A proline set between two arginines, where a loop runs into a strand, marks one end of this binding site on a bacterial metalloregulator, a transcription factor of the ArsR/SmtB family. Helices supply much of the remaining surface. Every structure and binding outcome described here is a computational prediction, and none comes from an assay.

Target sequence: MSTVTKTRPPAADATAGTDETGDDTAAIAKALGHPARIQIVRLLLEKQSCFGCDMVDEVKLAQSTVSEHLRILKSAGIITGEIERPRVCYSLNAASLVPLAALLNAVFDKDSRGELSGSICCPPSNADPAQP

Starting design, an 88-residue minibinder: SREESLQEAKELMLEVIGDEKEVKNFQIYLDEVVLYNEEEYEELKENPELKKAIEGYRKFLKVRLEEGDFESEEERERARRVLEKLNQ

Backbone model:
Amino acid sequence: MSTVTKTRPPAADATAGTDETGDDTAAIAKALGHPARIQIVRLLLEKQSCFGCDMVDEVKLAQSTVSEHLRILKSAGIITGEIERPRVCYSLNAASLVPLAALLNAVFDKDSRGELSGSICCPPSNADPAQP
Amino acid sequence: SREESLQEAKELMLEVIGDEKEVKNFQIYLDEVVLYNEEEYEELKENPELKKAIEGYRKFLKVRLEEGDFESEEERERARRVLEKLNQ
């Protein structure tokens, strides 16, 4: 079966992409940096997907304020919205979180090896890396 | 008359949408698509079944902006931009 559906780039607005340098991690962390947006993410983690009215009920904020939080999360790529006219079904985009998870896991990995602290502040990073 | 105008706007949405909870879904849907999903909005404008509900939201926003009771200036500015697009 050779019907390869030609995958269009999503009809993503300009906010679907972020800079491909290290700034993706910062943008994700910034977008998560609000209690209501964390509550929205937790709700979507529990329910898999939700309409906006469920989010209004969960965070107990005005509808238009919830709309702004949803915009912020969507522009960072943390959530996606599927149009089910006349409403939108929102769900998490786990792939968007990978850069932040990688940073956090790197911290935890170093901690598990006792390597988060040393006897020298700001040690040289390139002290002869070829040695054993 | 202000309360009457808000009720009239709400009733236009309810006549089409049928349910107060779904009106909230509709309001969030319009906030999402009017500014940030041009293709969906262009299709929506040509949908005769939703035309009255869109007019209801346009009237609702007009009254809200005249009363000026928003939680932040950013929220107010977004509402203003949505209304401007709906007026086009």

The binder's second helix lies across the site, reaching target G52, C53, Q63 and K74 as well as the R85-P86-R87 stretch. Its third helix faces target R85, and its fifth meets target S64 and E68. Each variant is made from, and compared with, the best design so far, called the reference.

What happens with N37H, at a binder loop residue that grazes target I83? The modelled interface deteriorates sharply, and the starting design remains the reference. The variant cannot be placed reliably on the target, so there are no contacts to explain why.

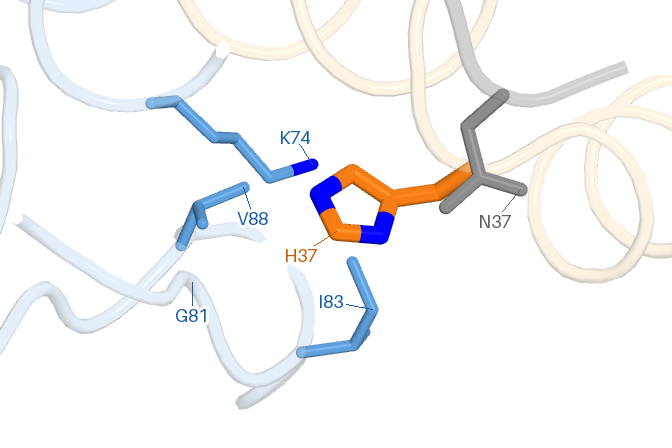
N37H near target K74, I83 and V88, with the old side chain gray, the new one orange and target residues blue. Dashes in these pictures mark polar contacts in a single prediction; the text goes by what most predictions agree on, which may be fewer bonds.

What does L44M do in helix 3, where the leucine only brushes target R85? Predicted binding is improved, and M44 is carried forward. The methionine packs against R85, perhaps because a flexible, unbranched chain fits the arginine's hydrocarbon stem better. Binder E71 and E75 also gain contacts with target T65, while binder L50 leaves target R85 and P86.

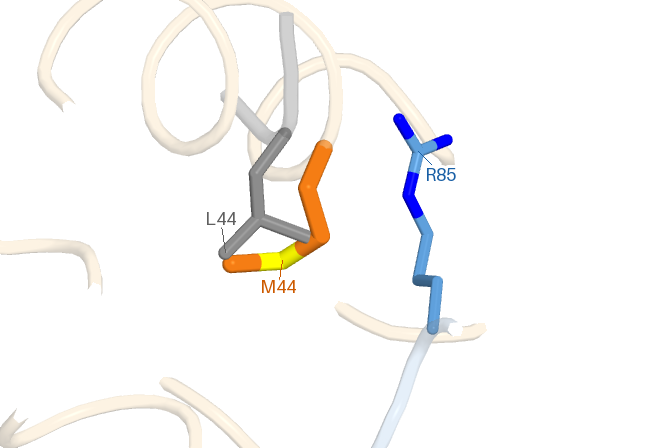
L44M beside target R85.

How does N37H fare with M44 present, the asparagine still just reaching target I83? Predicted binding is again greatly reduced. No dependable pose emerges, and the cause remains unclear.

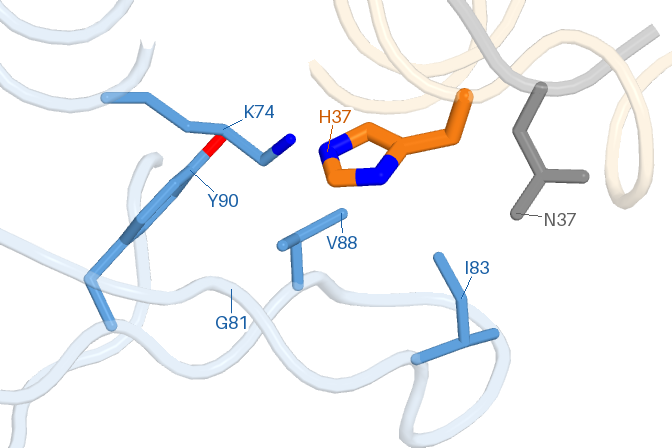
N37H near target K74, I83, V88 and Y90.

What about N37G/E40G, changing that asparagine and a helix 3 glutamate that rests on target I83 and forms a salt bridge with target R85? The pair is expected to reduce affinity greatly. G37 makes no lasting contact, G40 hardly reaches R85, and binder Y36 loses target R71. The missing charge pair and a looser backbone may both contribute.

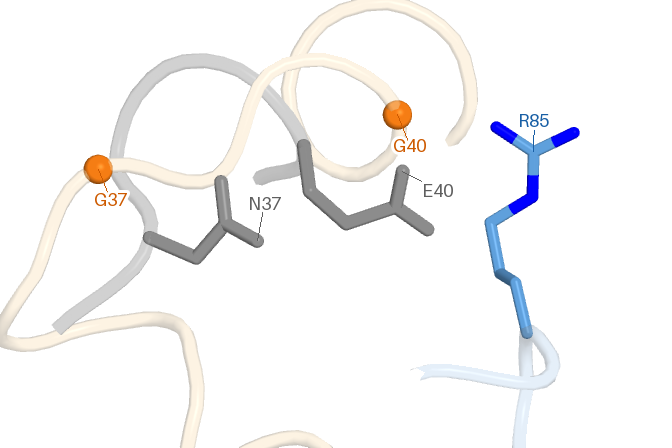
N37G/E40G with target R85, the old binder superimposed on the new pose.

What follows from K21L/E75T, where the lysine lies against target C53 and the glutamate hydrogen-bonds to target S64 and T65? The modelled interface deteriorates. L21 touches target D54 and D57 instead, T75 merely rests on S64, and binder N25 loses its bonds to the backbone of target G52 and C53. Lost hydrogen bonds at either place could be responsible.

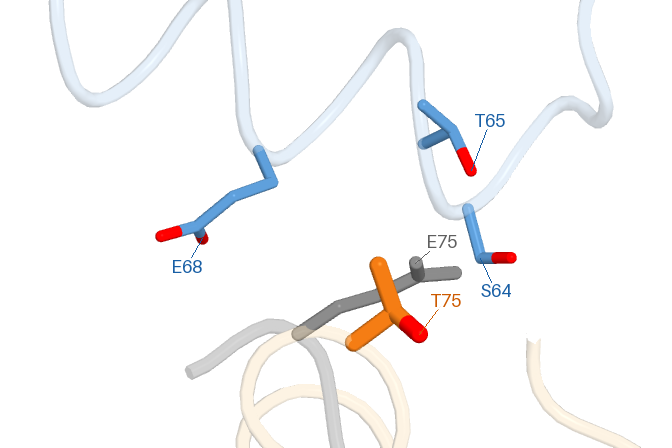
E75T with target S64, T65 and E68.

How does R78Q affect helix 5, whose arginine bonds to the backbone of target S64 and pairs with target E68? Predicted binding is much reduced. Q78 touches E68 but makes neither interaction, and binder E71 and E75 lose some packing. Glutamine probably lacks the reach and charge needed here.

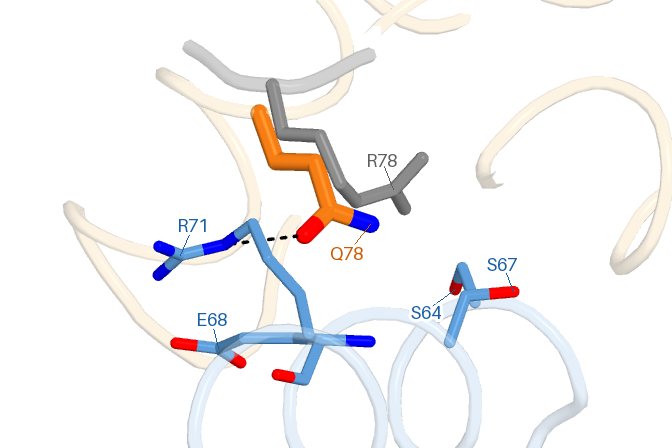
R78Q among target S64, S67, E68 and R71.

What comes of Q27Y, at a helix 2 glutamine lying against target Q63? This substitution is expected to reduce affinity. The tyrosine still meets Q63, but binder D31 loses its hydrogen bond to that residue, suggesting that the ring disturbs the neighbouring polar arrangement.

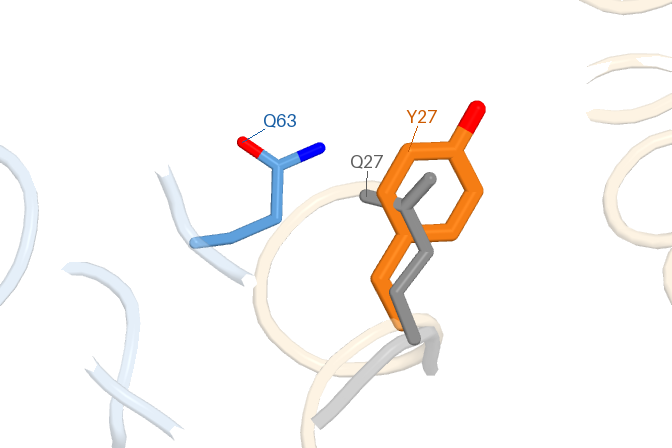
Q27Y beside target Q63.

And N25I, where the asparagine bonds to the backbone of target G52 and C53 and nestles against target C53 and R87? The modelled interface deteriorates severely, leaving no trustworthy pose. Isoleucine's side chain cannot form hydrogen bonds, so an anchor to the target's main chain is probably lost.

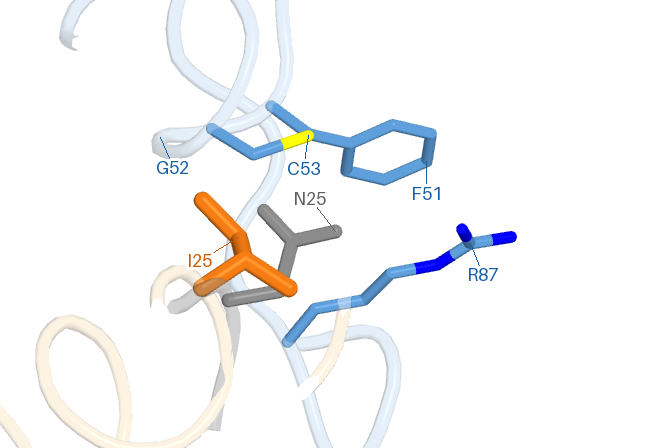
N25I superimposed on the earlier pose, with target F51, G52, C53 and R87.

What is the effect of F26W, at the helix 2 ring that rests on target P86? Predicted binding is reduced. Tryptophan keeps that contact and binder E32 gains one with target Y90, but binder E22 loses its salt bridge to target R87, binder N25 its bond to target G52, and binder Y29 its packing with target R85. The larger ring may nudge the helix out of position.

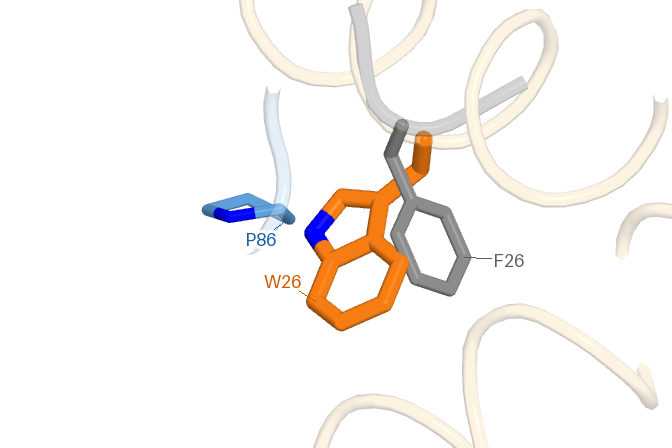
F26W beside target P86.

How does D31G turn out, given that this helix 2 aspartate hydrogen-bonds to target Q63 and S67? A large drop in affinity is expected, and the binder's placement becomes uncertain. Glycine removes the bonding group and tends to destabilise helices, either of which could explain it.

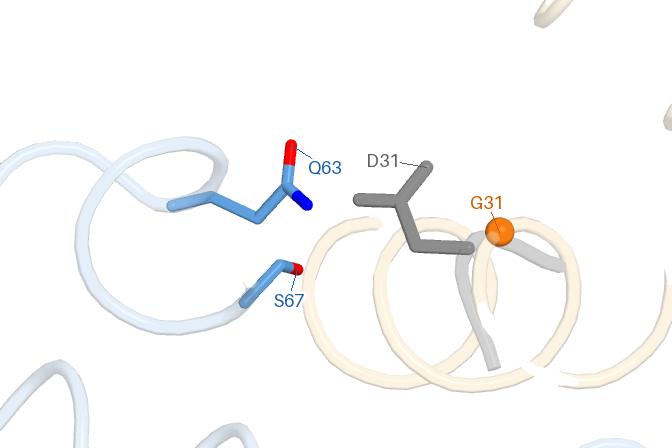
D31G superimposed on the earlier pose, with target Q63 and S67.

What about E22W/E75N, replacing one glutamate paired with target R87 and another bonded to target S64 and T65? Predicted binding is strongly reduced, with no reliable pose to inspect. Disrupted polar contacts are a plausible cause, but the two substitutions cannot be separated.

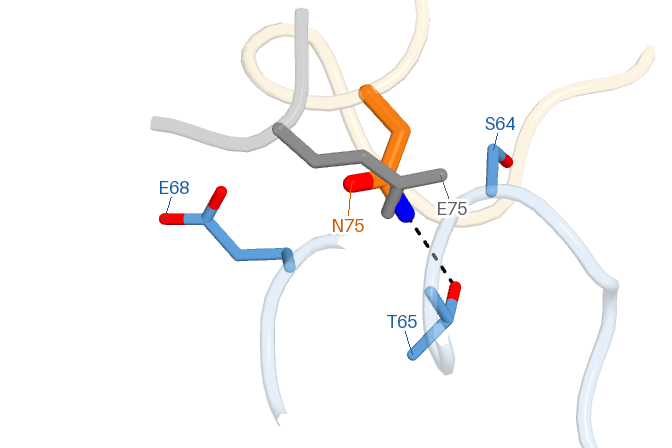
E75N with target S64, T65 and E68.

What happens with K24I/N37H, where the helix 2 lysine now lies against target C53 and V56 and the loop asparagine grazes target I83? The modelled interface improves, and both substitutions join M44 in the reference. I24 covers the same two residues, a nonpolar patch that plausibly suits isoleucine, while H37 packs against I83 and hydrogen-bonds to target K74. Since N37H fares badly alone, I24 may help seat the binder so that the histidine can engage. K24I is never tried alone, however, so the gain belongs to the pair.

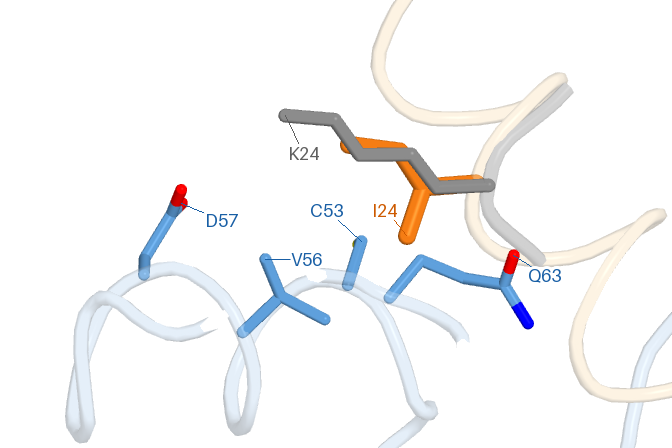
K24I among target C53, V56, D57 and Q63.

What does Q27Y/E40L do, changing the glutamine beside target Q63 and the glutamate that meets target I83 and R85? It is expected to reduce affinity substantially. The binder shifts, with Y27 bonding to the Q63 backbone and touching target V66 and S67, while L40 meets R85 without a salt bridge. Binder D31 trades its bond to Q63 for a salt bridge with target R71, and binder F26 leaves target P86. The new contacts apparently fail to repay those lost.

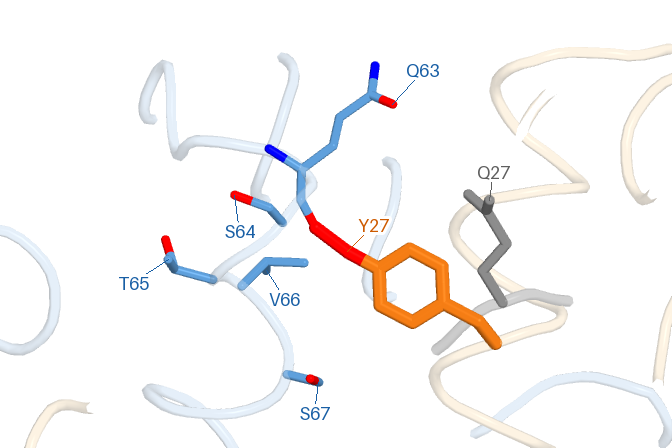
Q27Y with target Q63, V66 and S67.

How does Y29S/R78K fare, when the tyrosine spans target R85 through V88 and the arginine engages target S64, S67 and E68? The modelled interface deteriorates drastically, and no convincing pose is found. Serine offers little packing surface and lysine has fewer hydrogen-bond donors than arginine, so either or both may be at fault.

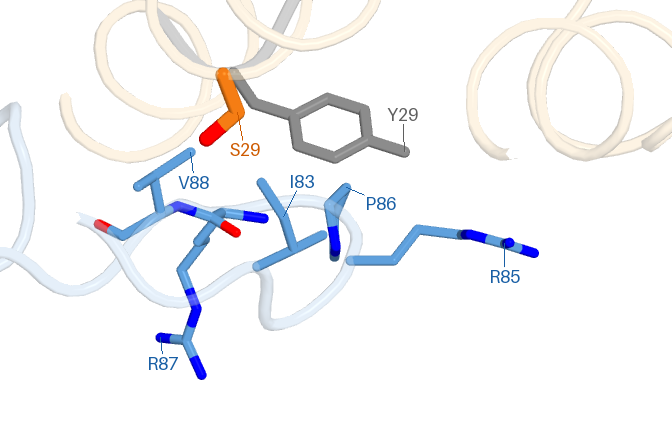
Y29S superimposed on the earlier pose, with target I83, R85, P86, R87 and V88.

What does E40G do by itself, at the glutamate that touches target I83 and pairs with target R85? Predicted binding is reduced. Glycine scarcely reaches R85, binder H37 loses its bond to target K74, and binder F26 and M44 come away from target P86 and R85 respectively. The glutamate seems to support nearby contacts as well as its own.

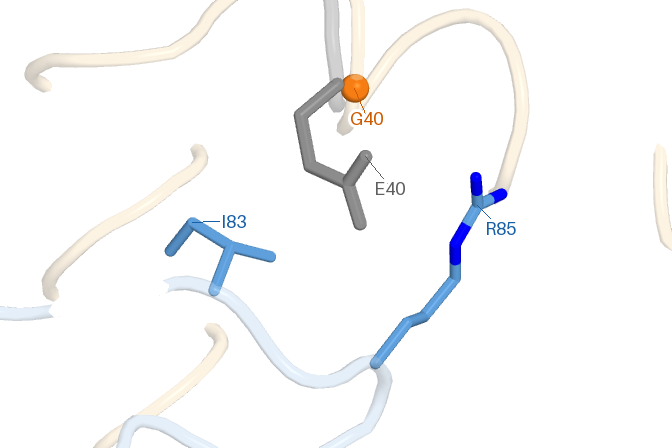
E40G with target I83 and R85.

And E40V, at the same partner of target I83 and R85? Here the modelled interface deteriorates sharply. Valine touches R85 and binder Y29 gains I83, but binder F26, D31 and E32 all lose packing. Every replacement tried at position 40 gives up the salt bridge, which points to charge as important, and valine's branched shape may also sit poorly in a helix.

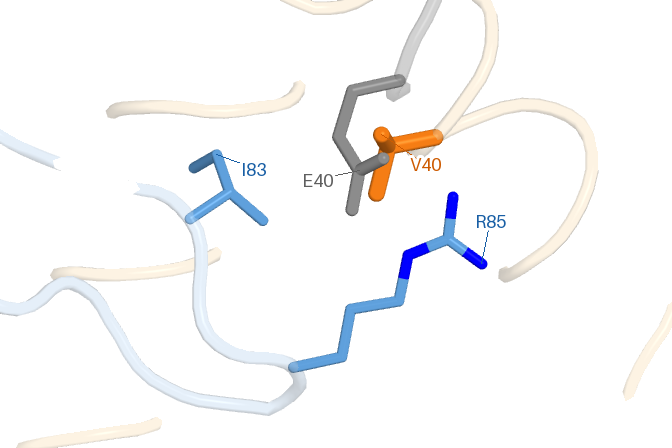
E40V with target I83 and R85.

What comes of I17L, at a helix 1 residue with no consistent target contact in the reference? It is expected to enhance affinity, and L17 is kept. The leucine just brushes target P86, while binder K21 loses a salt bridge to target D57. These contacts do not explain the gain.

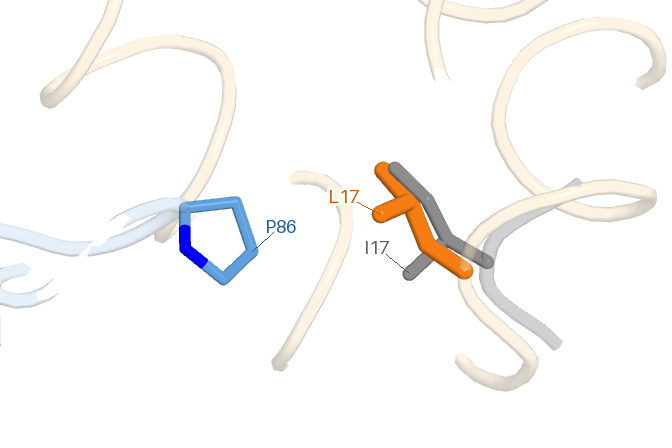
I17L near target P86.

The best design overall carries I17L/K24I/N37H/L44M, and its predicted binding is greatly improved over the start, with a confidently modelled interface.

Final sequence: SREESLQEAKELMLEVLGDEKEVINFQIYLDEVVLYHEEEYEEMKENPELKKAIEGYRKFLKVRLEEGDFESEEERERARRVLEKLNQ

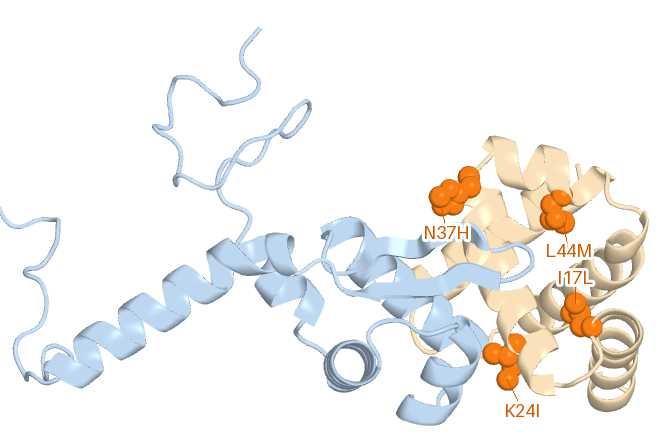
The final complex, with the target pale blue, the binder pale orange and the I17L/K24I/N37H/L44M side chains as orange spheres.

What, then, does this target want from a binder? The predictions favor a central helix with short polar side chains, N25 for the backbone of target G52 and C53, and D31 for target Q63 and S67. Beside them, binder F26 and Y29 provide aromatic packing around target P86. The flanking target arginines are met by acids, with binder E22 at R87, and binder E40 and E43 at R85, where the flexible M44 also packs. On helix 5, the models prefer the charged, hydrogen-bonding E75 and R78 against target S64, T65 and E68. They also favor nonpolar I24 together with H37, and leucine at binder position 17.

The predictions argue against glycine or nonpolar residues at the polar anchors 25, 31 and 40, bulkier rings at 26 or 27, glutamine at 78, and H37 without I24.